The target is a nitroreductase domain-containing protein from Bacillales.

Target sequence: MSVIDLIKSRRNIKAFKPDPIDEQALMSWLEAASYAPNHRFNEPWELLRVGPETRAKLKHKSDFWGAPVVIALLSKPGATPLERDENVMAAACFAQNLMLAAHEAGVGTFWSSVGSSAQNREVLGVAEGYEVIGVFGIGYPAEIPEAKPRTPIAEKIKTLP

Starting binder sequence: SEEEKQAKKKARNQEILEEAKSWTAQNIEDFLYIWLEDDADSGASNLEEALKNMGELDEEEKAFVKQARALLKQKQEEEAAAQQQ

In silico complex, binder last:
């Protein structure tokens, strides 16, 4: 499978099998994700493995669609608004790398915003200034949705002189 | 079973409502928006937009949203009254 095909075939998964994820495989995907581009090599991503008790306290409506693994991804605060934004961008690249690495191995991901509420920042113990990039459910897909159409990329391009 | 899943869902939702009695109005609003939008296919940008797309909720979930909205309104009124003092 080409990199292009891998990128185009990844889906947000909303139905997971209960089968466990191999821990060494998970660690290898996280390691690969850490090769995300990041300004000044500050590596602004931080990860929280979310255990069953914390998972229940997050109060996700569908309990992460039954995913066997839940991981929160954070980005460090910046000294300036620009640095904070650059850290968020780098952590989003980490997230996409993780999702693609899992997808190559036949494992799906669900990217939840559930960690962004004030209550759930407290549940996760997120320090002031950190951003919650997402809380990810990871597992084998029980269902794989069809791709949603994209606007043709030419319509998103403006040429400057 | 389906009966067990619905009973567990109802119990969880009631626990959330009890906990939310201590939250600010803004925190209830943000929670409910995320709770609704995170699973939806809509592009809602706020709670009012998200509430327009409740069609896929089951009856327990609809009851939960109704109760959460009532609590939100109560908290908004309490906070507004407190600001006038």
């Amino acid at each position: 499978m080409s990199v292009i095909d891998l990128i185009k075939s990844r889906r947000n998964i909303k139905a997971f099998k209960p089968d466990p994820i191999d821990e060494q495989a998970l660690m290898s995907w996280l390691e690969a994700a850490s090769y995300a581009p990041n300004h000044r090599f500050n590596e602004p991503w931080e990860l929280l493995r979310v255990g069953p008790e914390t998972r229940a306290k997050l109060k996700h409506k569908s309990d992460f669609w039954g995913a066997p693994v839940v991981i929160a991804l954070l980005s460090k605060p910046g000294a300036t608004p620009l640095e904070r934004d650059e850290n968020v961008m780098a952590a989003a690249c980490f997230a996409q790398n993780l999702m693609l690495a899992a997808h190559e191995a036949g494992v799906g991901t669900f990217w939840s915003s559930v960690g962004s509420s004030a209550q759930n920042r407290e549940v996760l113990g997120v320090a002031e200034g950190y951003e919650v990039i997402g809380v990810f459910g990871i597992g084998y897909p029980a269902e794989i949705p069809e791709a949603k159409p994209r606007t043709p990329i030419a319509e998103k391009i403006k040429t400057l002189p | 079973s389906e009966e067990e899943k619905q009973a567990k869902k109802k119990a969880r939702n009631q626990e959330i409502l009890e906990e939310a009695k201590s939250w600010t109005a803004q925190n209830i609003e943000d929670f409910l928006y995320i709770w609704l939008e995170d699973d939806a296919d809509s592009g809602a940008s706020n709670l009012e937009e998200a509430l327009k797309n409740m069609g896929e909720l089951d009856e327990e979930e609809k009851a939960f949203v109704k109760q959460a909205r009532a609590l939100l309104k109560q908290k908004q009124e309490e906070e507004a009254a407190a600001q006038q003092q």

All structures and binding outcomes described here come from computational prediction, not measurement.

The first trial puts isoleucine in place of binder Asp38 and glutamate in place of Asp39, and computed binding goes down. Asp38, at the end of helix 2, hydrogen-bonds to target His60, Ser112 and the Ser113 backbone; isoleucine can only rest against nearby residues. Glu39, in the following loop, keeps a salt bridge to target Lys61 but loses hydrogen bonds to target Lys14 and His60. Either loss could matter, and the starting design stays.

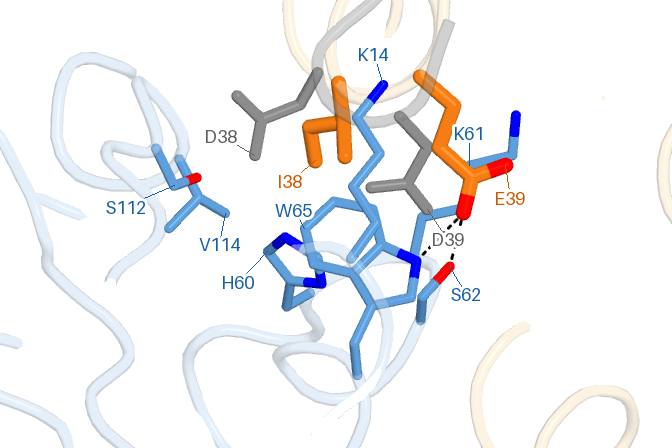
Isoleucine and glutamate in place of binder Asp38 and Asp39 near target His60, Lys61 and Ser112, with old side chains gray, new ones orange and target residues blue. Throughout, dashed lines are the polar contacts of just the one model drawn; the text counts only contacts that most of the models share.

With aspartate in place of Asn27 and glutamate in place of Asp30, both in binder helix 2, computed binding goes up. Position 27 goes from touching target Gln119 to hydrogen-bonding with it. Asp30 had no stable contact, whereas the longer glutamate reaches target Ser117 and hydrogen-bonds to the Ala118 backbone. Carboxylates plausibly suit these hydrogen-bond donors, though neither edit is tested alone. Both are carried forward.

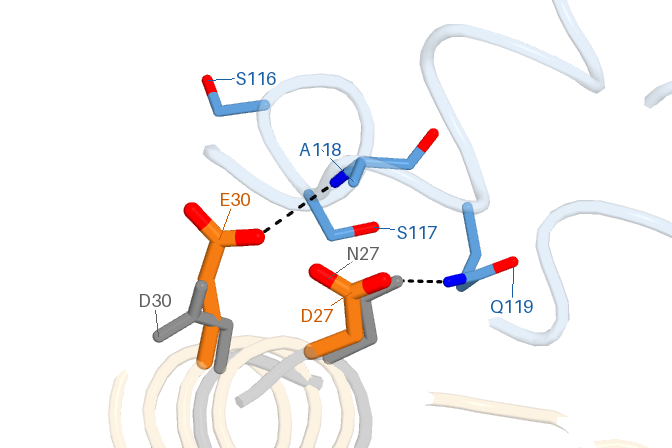
Aspartate and glutamate in place of binder Asn27 and Asp30, near target Ser117, Ala118 and Gln119.

Lysine in place of binder Ser42 leaves computed binding about the same as in the best design so far. Neither side chain at this loop position makes lasting contact with the target, which may explain the indifference. The edit is not kept.

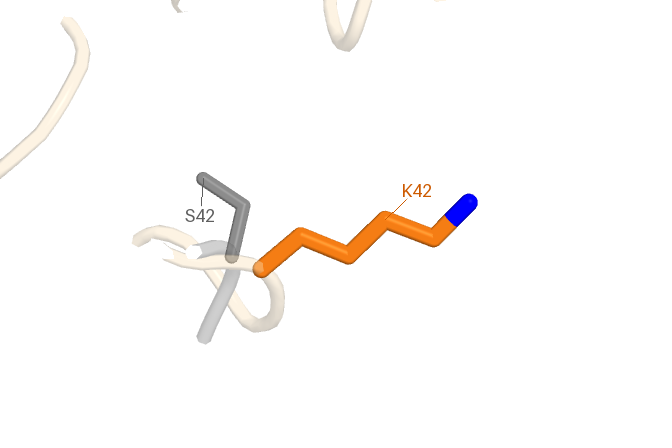
Lysine in place of binder Ser42, with no target residue near enough to draw.

Aspartate in place of binder Ile16, together with threonine in place of Asp38, sends computed binding far down. Position 16, in helix 1, still lies against target Lys59, but binder Arg12 and Glu15 lose contact with that lysine. Thr38 touches target His60 and Phe110 without reproducing the aspartate's hydrogen bonds. Either disturbance could be responsible, and both edits are dropped.

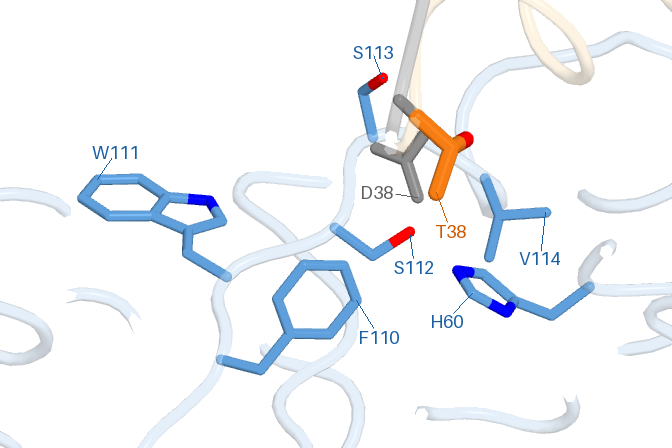
Threonine in place of binder Asp38, near target His60, Phe110, Ser112 and Ser113.

The next trial puts glutamine in place of Arg12 and threonine in place of Ile16 in binder helix 1, and computed binding holds roughly level. Both positions remain against target Lys59. The arginine's hydrogen bonds to the backbone of target His60 and Lys61 disappear, while binder Glu61 gains a salt bridge to target Lys61. Those hydrogen bonds therefore seem dispensable or replaceable. Neither edit is retained.

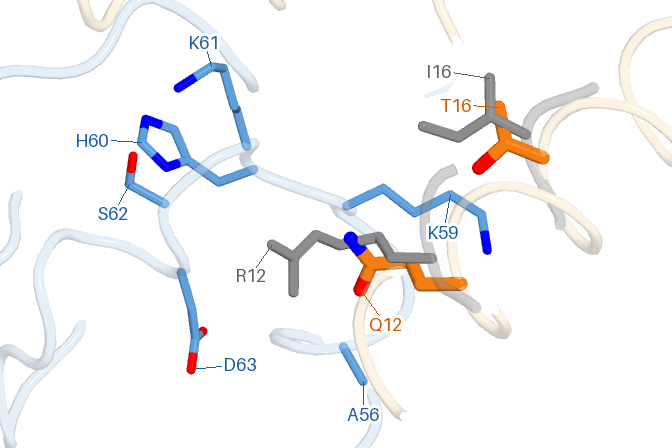
Glutamine and threonine in place of binder Arg12 and Ile16, near target Lys59, His60 and Lys61.

With lysine in place of binder Arg12 and serine in place of Glu15, computed binding is essentially unchanged. Lys12, also long and positive, preserves contact with target Lys59 and the hydrogen bond to the His60 backbone. The short Ser15 gives up a salt bridge to target Lys59, perhaps offset by one that binder Glu61 forms with target Lys61. The best design so far stands.

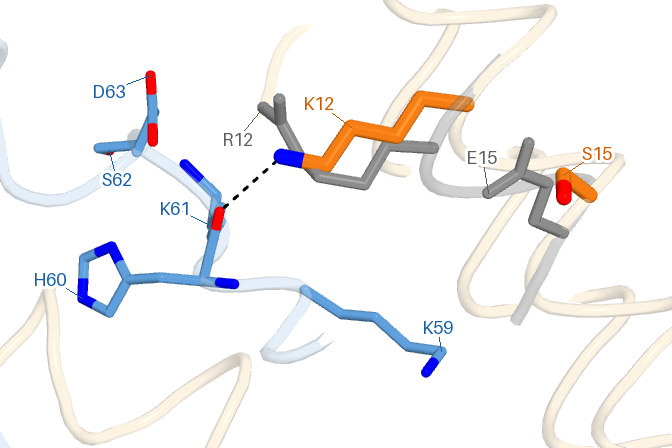
Lysine and serine in place of binder Arg12 and Glu15, near target Lys59, His60 and Lys61.

Lysine in place of binder Arg12, now alone, also makes no appreciable difference to computed binding. It again keeps the backbone hydrogen bond to target His60 and loses the one to Lys61. Binder Glu15 releases target Lys59 even without being edited, further suggesting that its salt bridge is not essential. Arg12 stays.

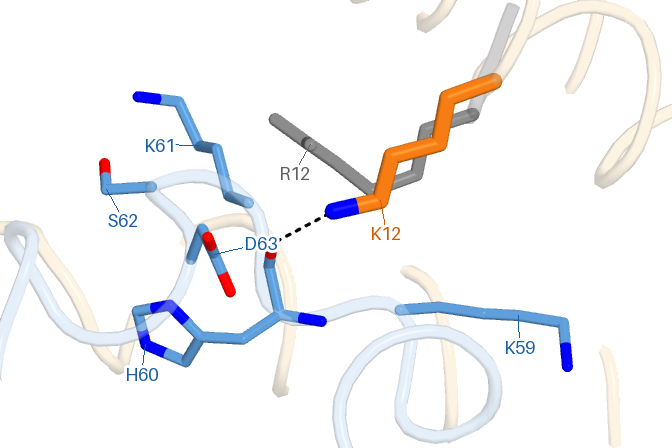
Lysine in place of binder Arg12, near target Lys59, His60 and Lys61.

Glutamine in place of binder Glu19 and leucine in place of Ile34 bring computed binding down. The neutral Gln19, in helix 1, cannot keep the salt bridge to target Lys59 and only grazes it. In helix 2, the differently branched Leu34 still meets target Ser116 and Ser117 but leaves Ser113. Binder Asp39 also loses its backbone hydrogen bond to target Lys14. The two effects cannot be separated, and both edits are discarded.

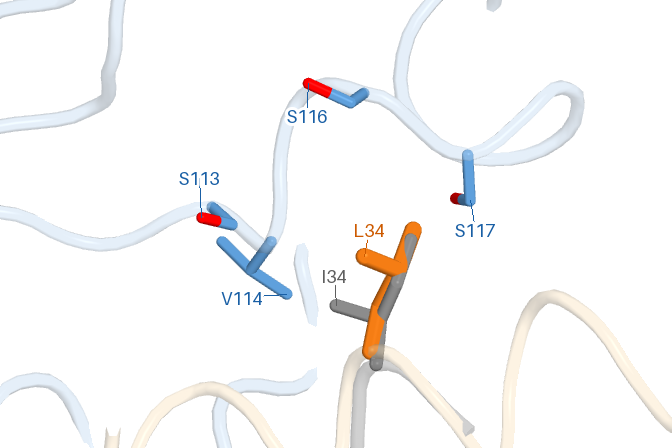
Leucine in place of binder Ile34, near target Ser113, Ser116 and Ser117.

With tryptophan in place of binder Glu19, computed binding goes up. The glutamate formed a salt bridge with target Lys59; the broad indole instead lies against target Lys59, Gln119 and Val123. Covering the valine and the hydrocarbon portions of the other side chains seems to be worth more than an ion pair. Trp19 joins Asp27 and Glu30 in the best design so far.

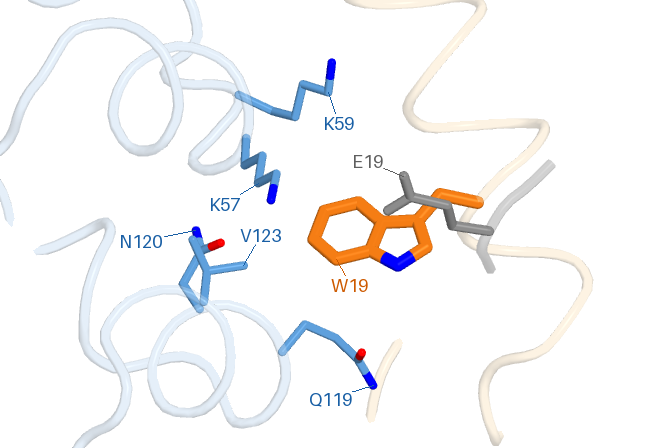
Tryptophan in place of binder Glu19, near target Lys59, Gln119 and Val123.

Aspartate in place of both Lys9 and Ile16 in binder helix 1 drives computed binding sharply down. Position 9 hardly engages the target in either form. Asp16 gains a salt bridge to target Lys59, but binder Trp19 loses that lysine, and binder Arg12 loses its bond to the target His60 backbone. Aspartate favors helices poorly and may unsettle this one, although neither edit is isolated. Both are set aside.

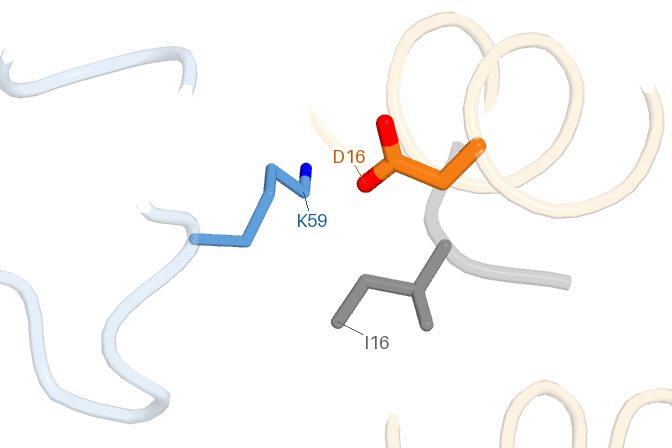
Aspartate in place of binder Ile16, beside target Lys59.

When the binder carries glutamate in place of Phe31 and phenylalanine in place of Leu57, computed binding goes far down. Phe31, in helix 2, only skims the target, while Glu31 adds a hydrogen bond to target Ser117. Loop position 57 brushes target Lys61 before and after. These contacts do not explain the decline; altered packing within the binder is one possibility. Neither edit is kept.

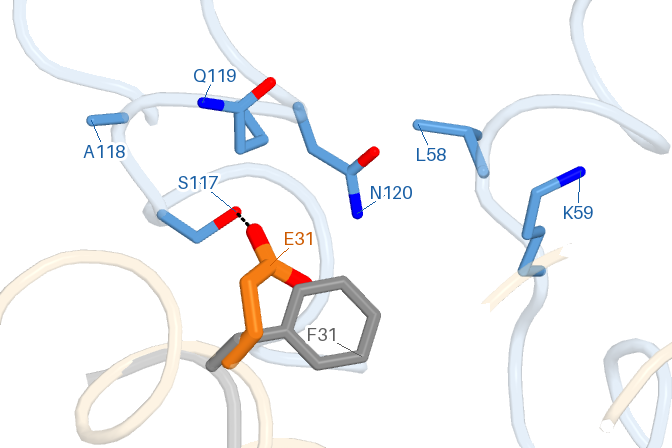
Glutamate in place of binder Phe31, near target Leu58, Lys59, Ser117 and Asn120.

Lysine in place of binder Ser45 takes computed binding steeply down. This loop position has no persistent target contact with either residue, yet the interface shifts. Binder Asp39 and Ala40 gain contacts with target Asn12, Lys14 and Trp111, while binder Glu30 loses target Ser117 and Ala118, and binder Ile34 loses target Ser116. The effect appears indirect, perhaps through loop shape. Ser45 remains.

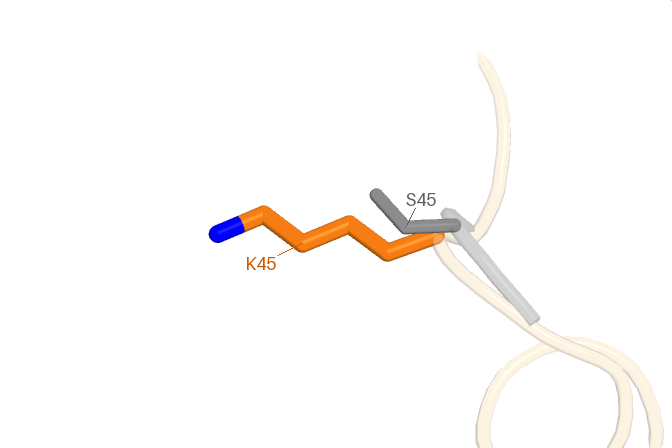
Lysine in place of binder Ser45, with the old binder overlaid on the new pose and no target residue near enough to draw.

With serine in place of both Glu30 and Asp38 in binder helix 2, computed binding goes down a long way. Ser30 no longer holds target Ser117 or the Ala118 backbone, and Ser38 lacks the hydrogen bonds to target His60, Ser112 and Ser113. Although polar, serine probably lacks the reach or charge needed at one or both sites. The acidic residues stay.

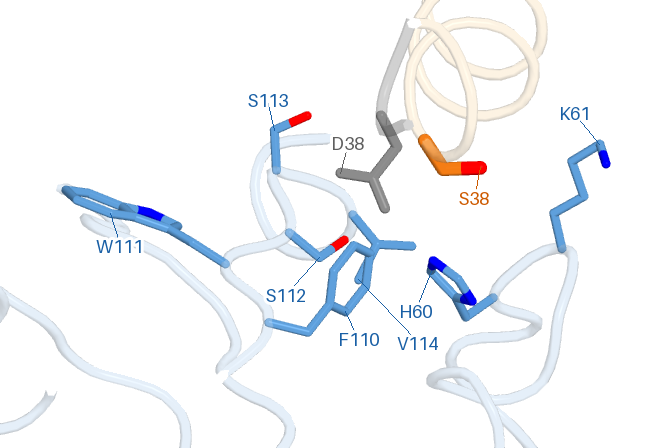
Serine in place of binder Asp38, near target His60, Ser112 and Ser113.

Leucine in place of binder Arg12 moves computed binding down. It touches target Lys59 and Lys61, but its side chain cannot donate the arginine's hydrogen bonds to the target backbone. Because glutamine lost those bonds without a penalty in an earlier paired trial, a general preference for polarity here is the more consistent inference. The edit is dropped.

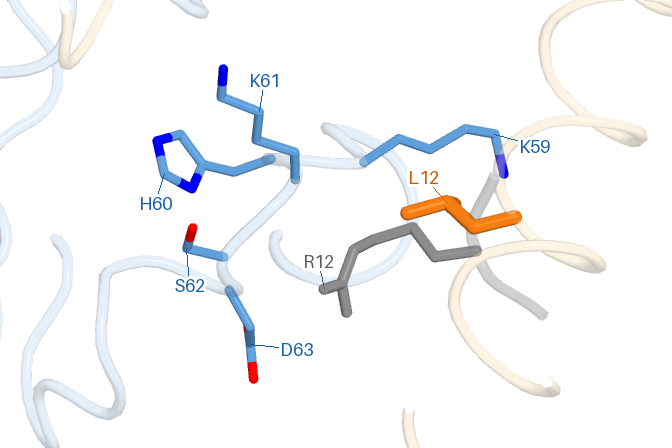
Leucine in place of binder Arg12, near target Lys59, His60 and Lys61.

Another trial puts glutamate in place of Leu36 in binder helix 2, and computed binding goes sharply down. Both residues scarcely reach target Lys61, so local contacts offer no explanation. Elsewhere, binder Trp19 loses target Val123, and binder Glu30 loses target Ser117 and Ala118. A charge here may disturb the binder's own packing and displace its binding face. Leu36 is retained.

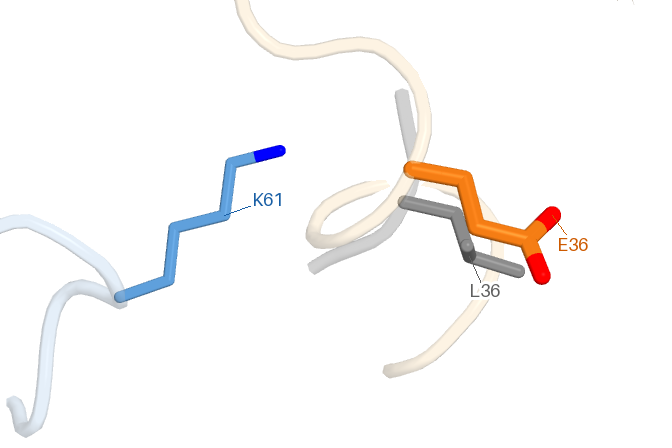
Glutamate in place of binder Leu36, near target Lys61.

Tyrosine in place of binder Phe31, combined with tryptophan in place of Asp39, pushes computed binding far down. Tyr31 remains marginal to the interface. Trp39 rests on target Trp111, abandoning the aspartate's contacts with target Lys14 and Trp65 and its salt bridge to Lys61. Binder Glu30 also disengages. A bulky neutral ring probably suits these lysines poorly, but the tyrosine may contribute too. Neither edit goes forward.

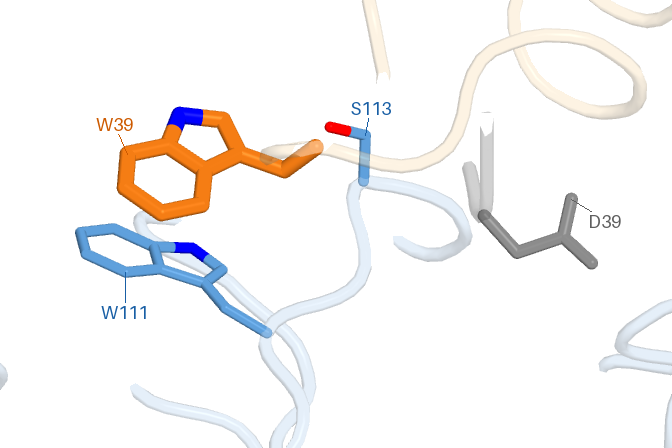
Tryptophan in place of binder Asp39 near target Trp111 and Ser113, with the old binder overlaid on the new pose.

With leucine in place of binder Ile34 and aspartate in place of Leu57, computed binding goes down. Leu34 again misses target Ser113, and Asp57 loses a faint contact with target Lys61. Binder Trp19 also parts from target Lys59. Two declines with Leu34 suggest that isoleucine fits better, although each involves a second edit. Both edits are rejected.

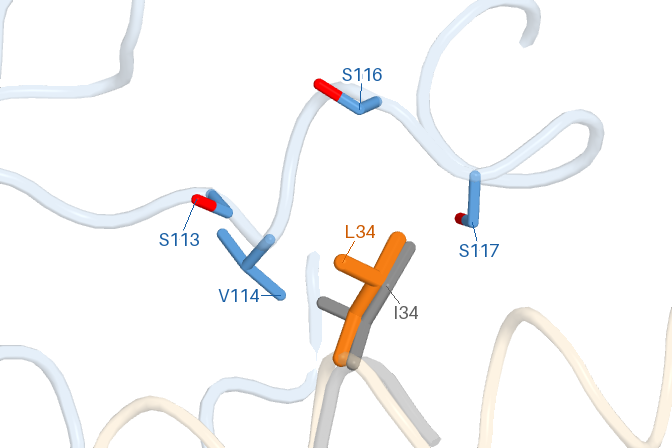
Leucine in place of binder Ile34, near target Ser113, Val114, Ser116 and Ser117.

The best design overall has tryptophan in place of Glu19, aspartate in place of Asn27 and glutamate in place of Asp30. Its computed binding is far above that of the start, and its interface is predicted with confidence.

Final binder sequence: SEEEKQAKKKARNQEILEWAKSWTAQDIEEFLYIWLEDDADSGASNLEEALKNMGELDEEEKAFVKQARALLKQKQEEEAAAQQQ

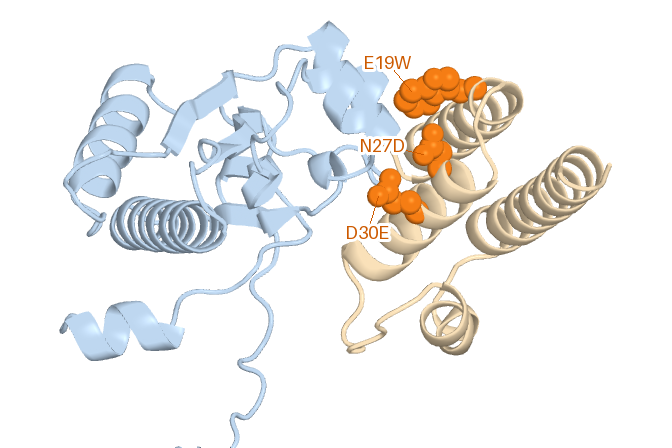
The whole final complex, with the target pale blue, the binder pale orange and side chains that differ from the start as orange spheres.

For this target, the predictions favor a large aromatic residue at binder position 19, covering target Lys59, Gln119 and Val123, together with well-placed carboxylates. Binder Asp27 and Glu30, supported as a pair, engage target Ser117 through Gln119. Binder Asp38 bonds to target His60, Ser112 and Ser113, and binder Asp39 meets target Lys14 and Lys61. Isoleucine appears preferable at binder position 34, and a long polar side chain at 12.

The predictions disfavor leucine at binder position 12, glutamate at 36 and lysine at 45, even though the latter two positions make little or no target contact. On the weaker evidence of paired edits, they also argue against removing the binder's acids at 30, 38 and 39, or introducing acids at its hydrophobic positions 16, 31 and 57.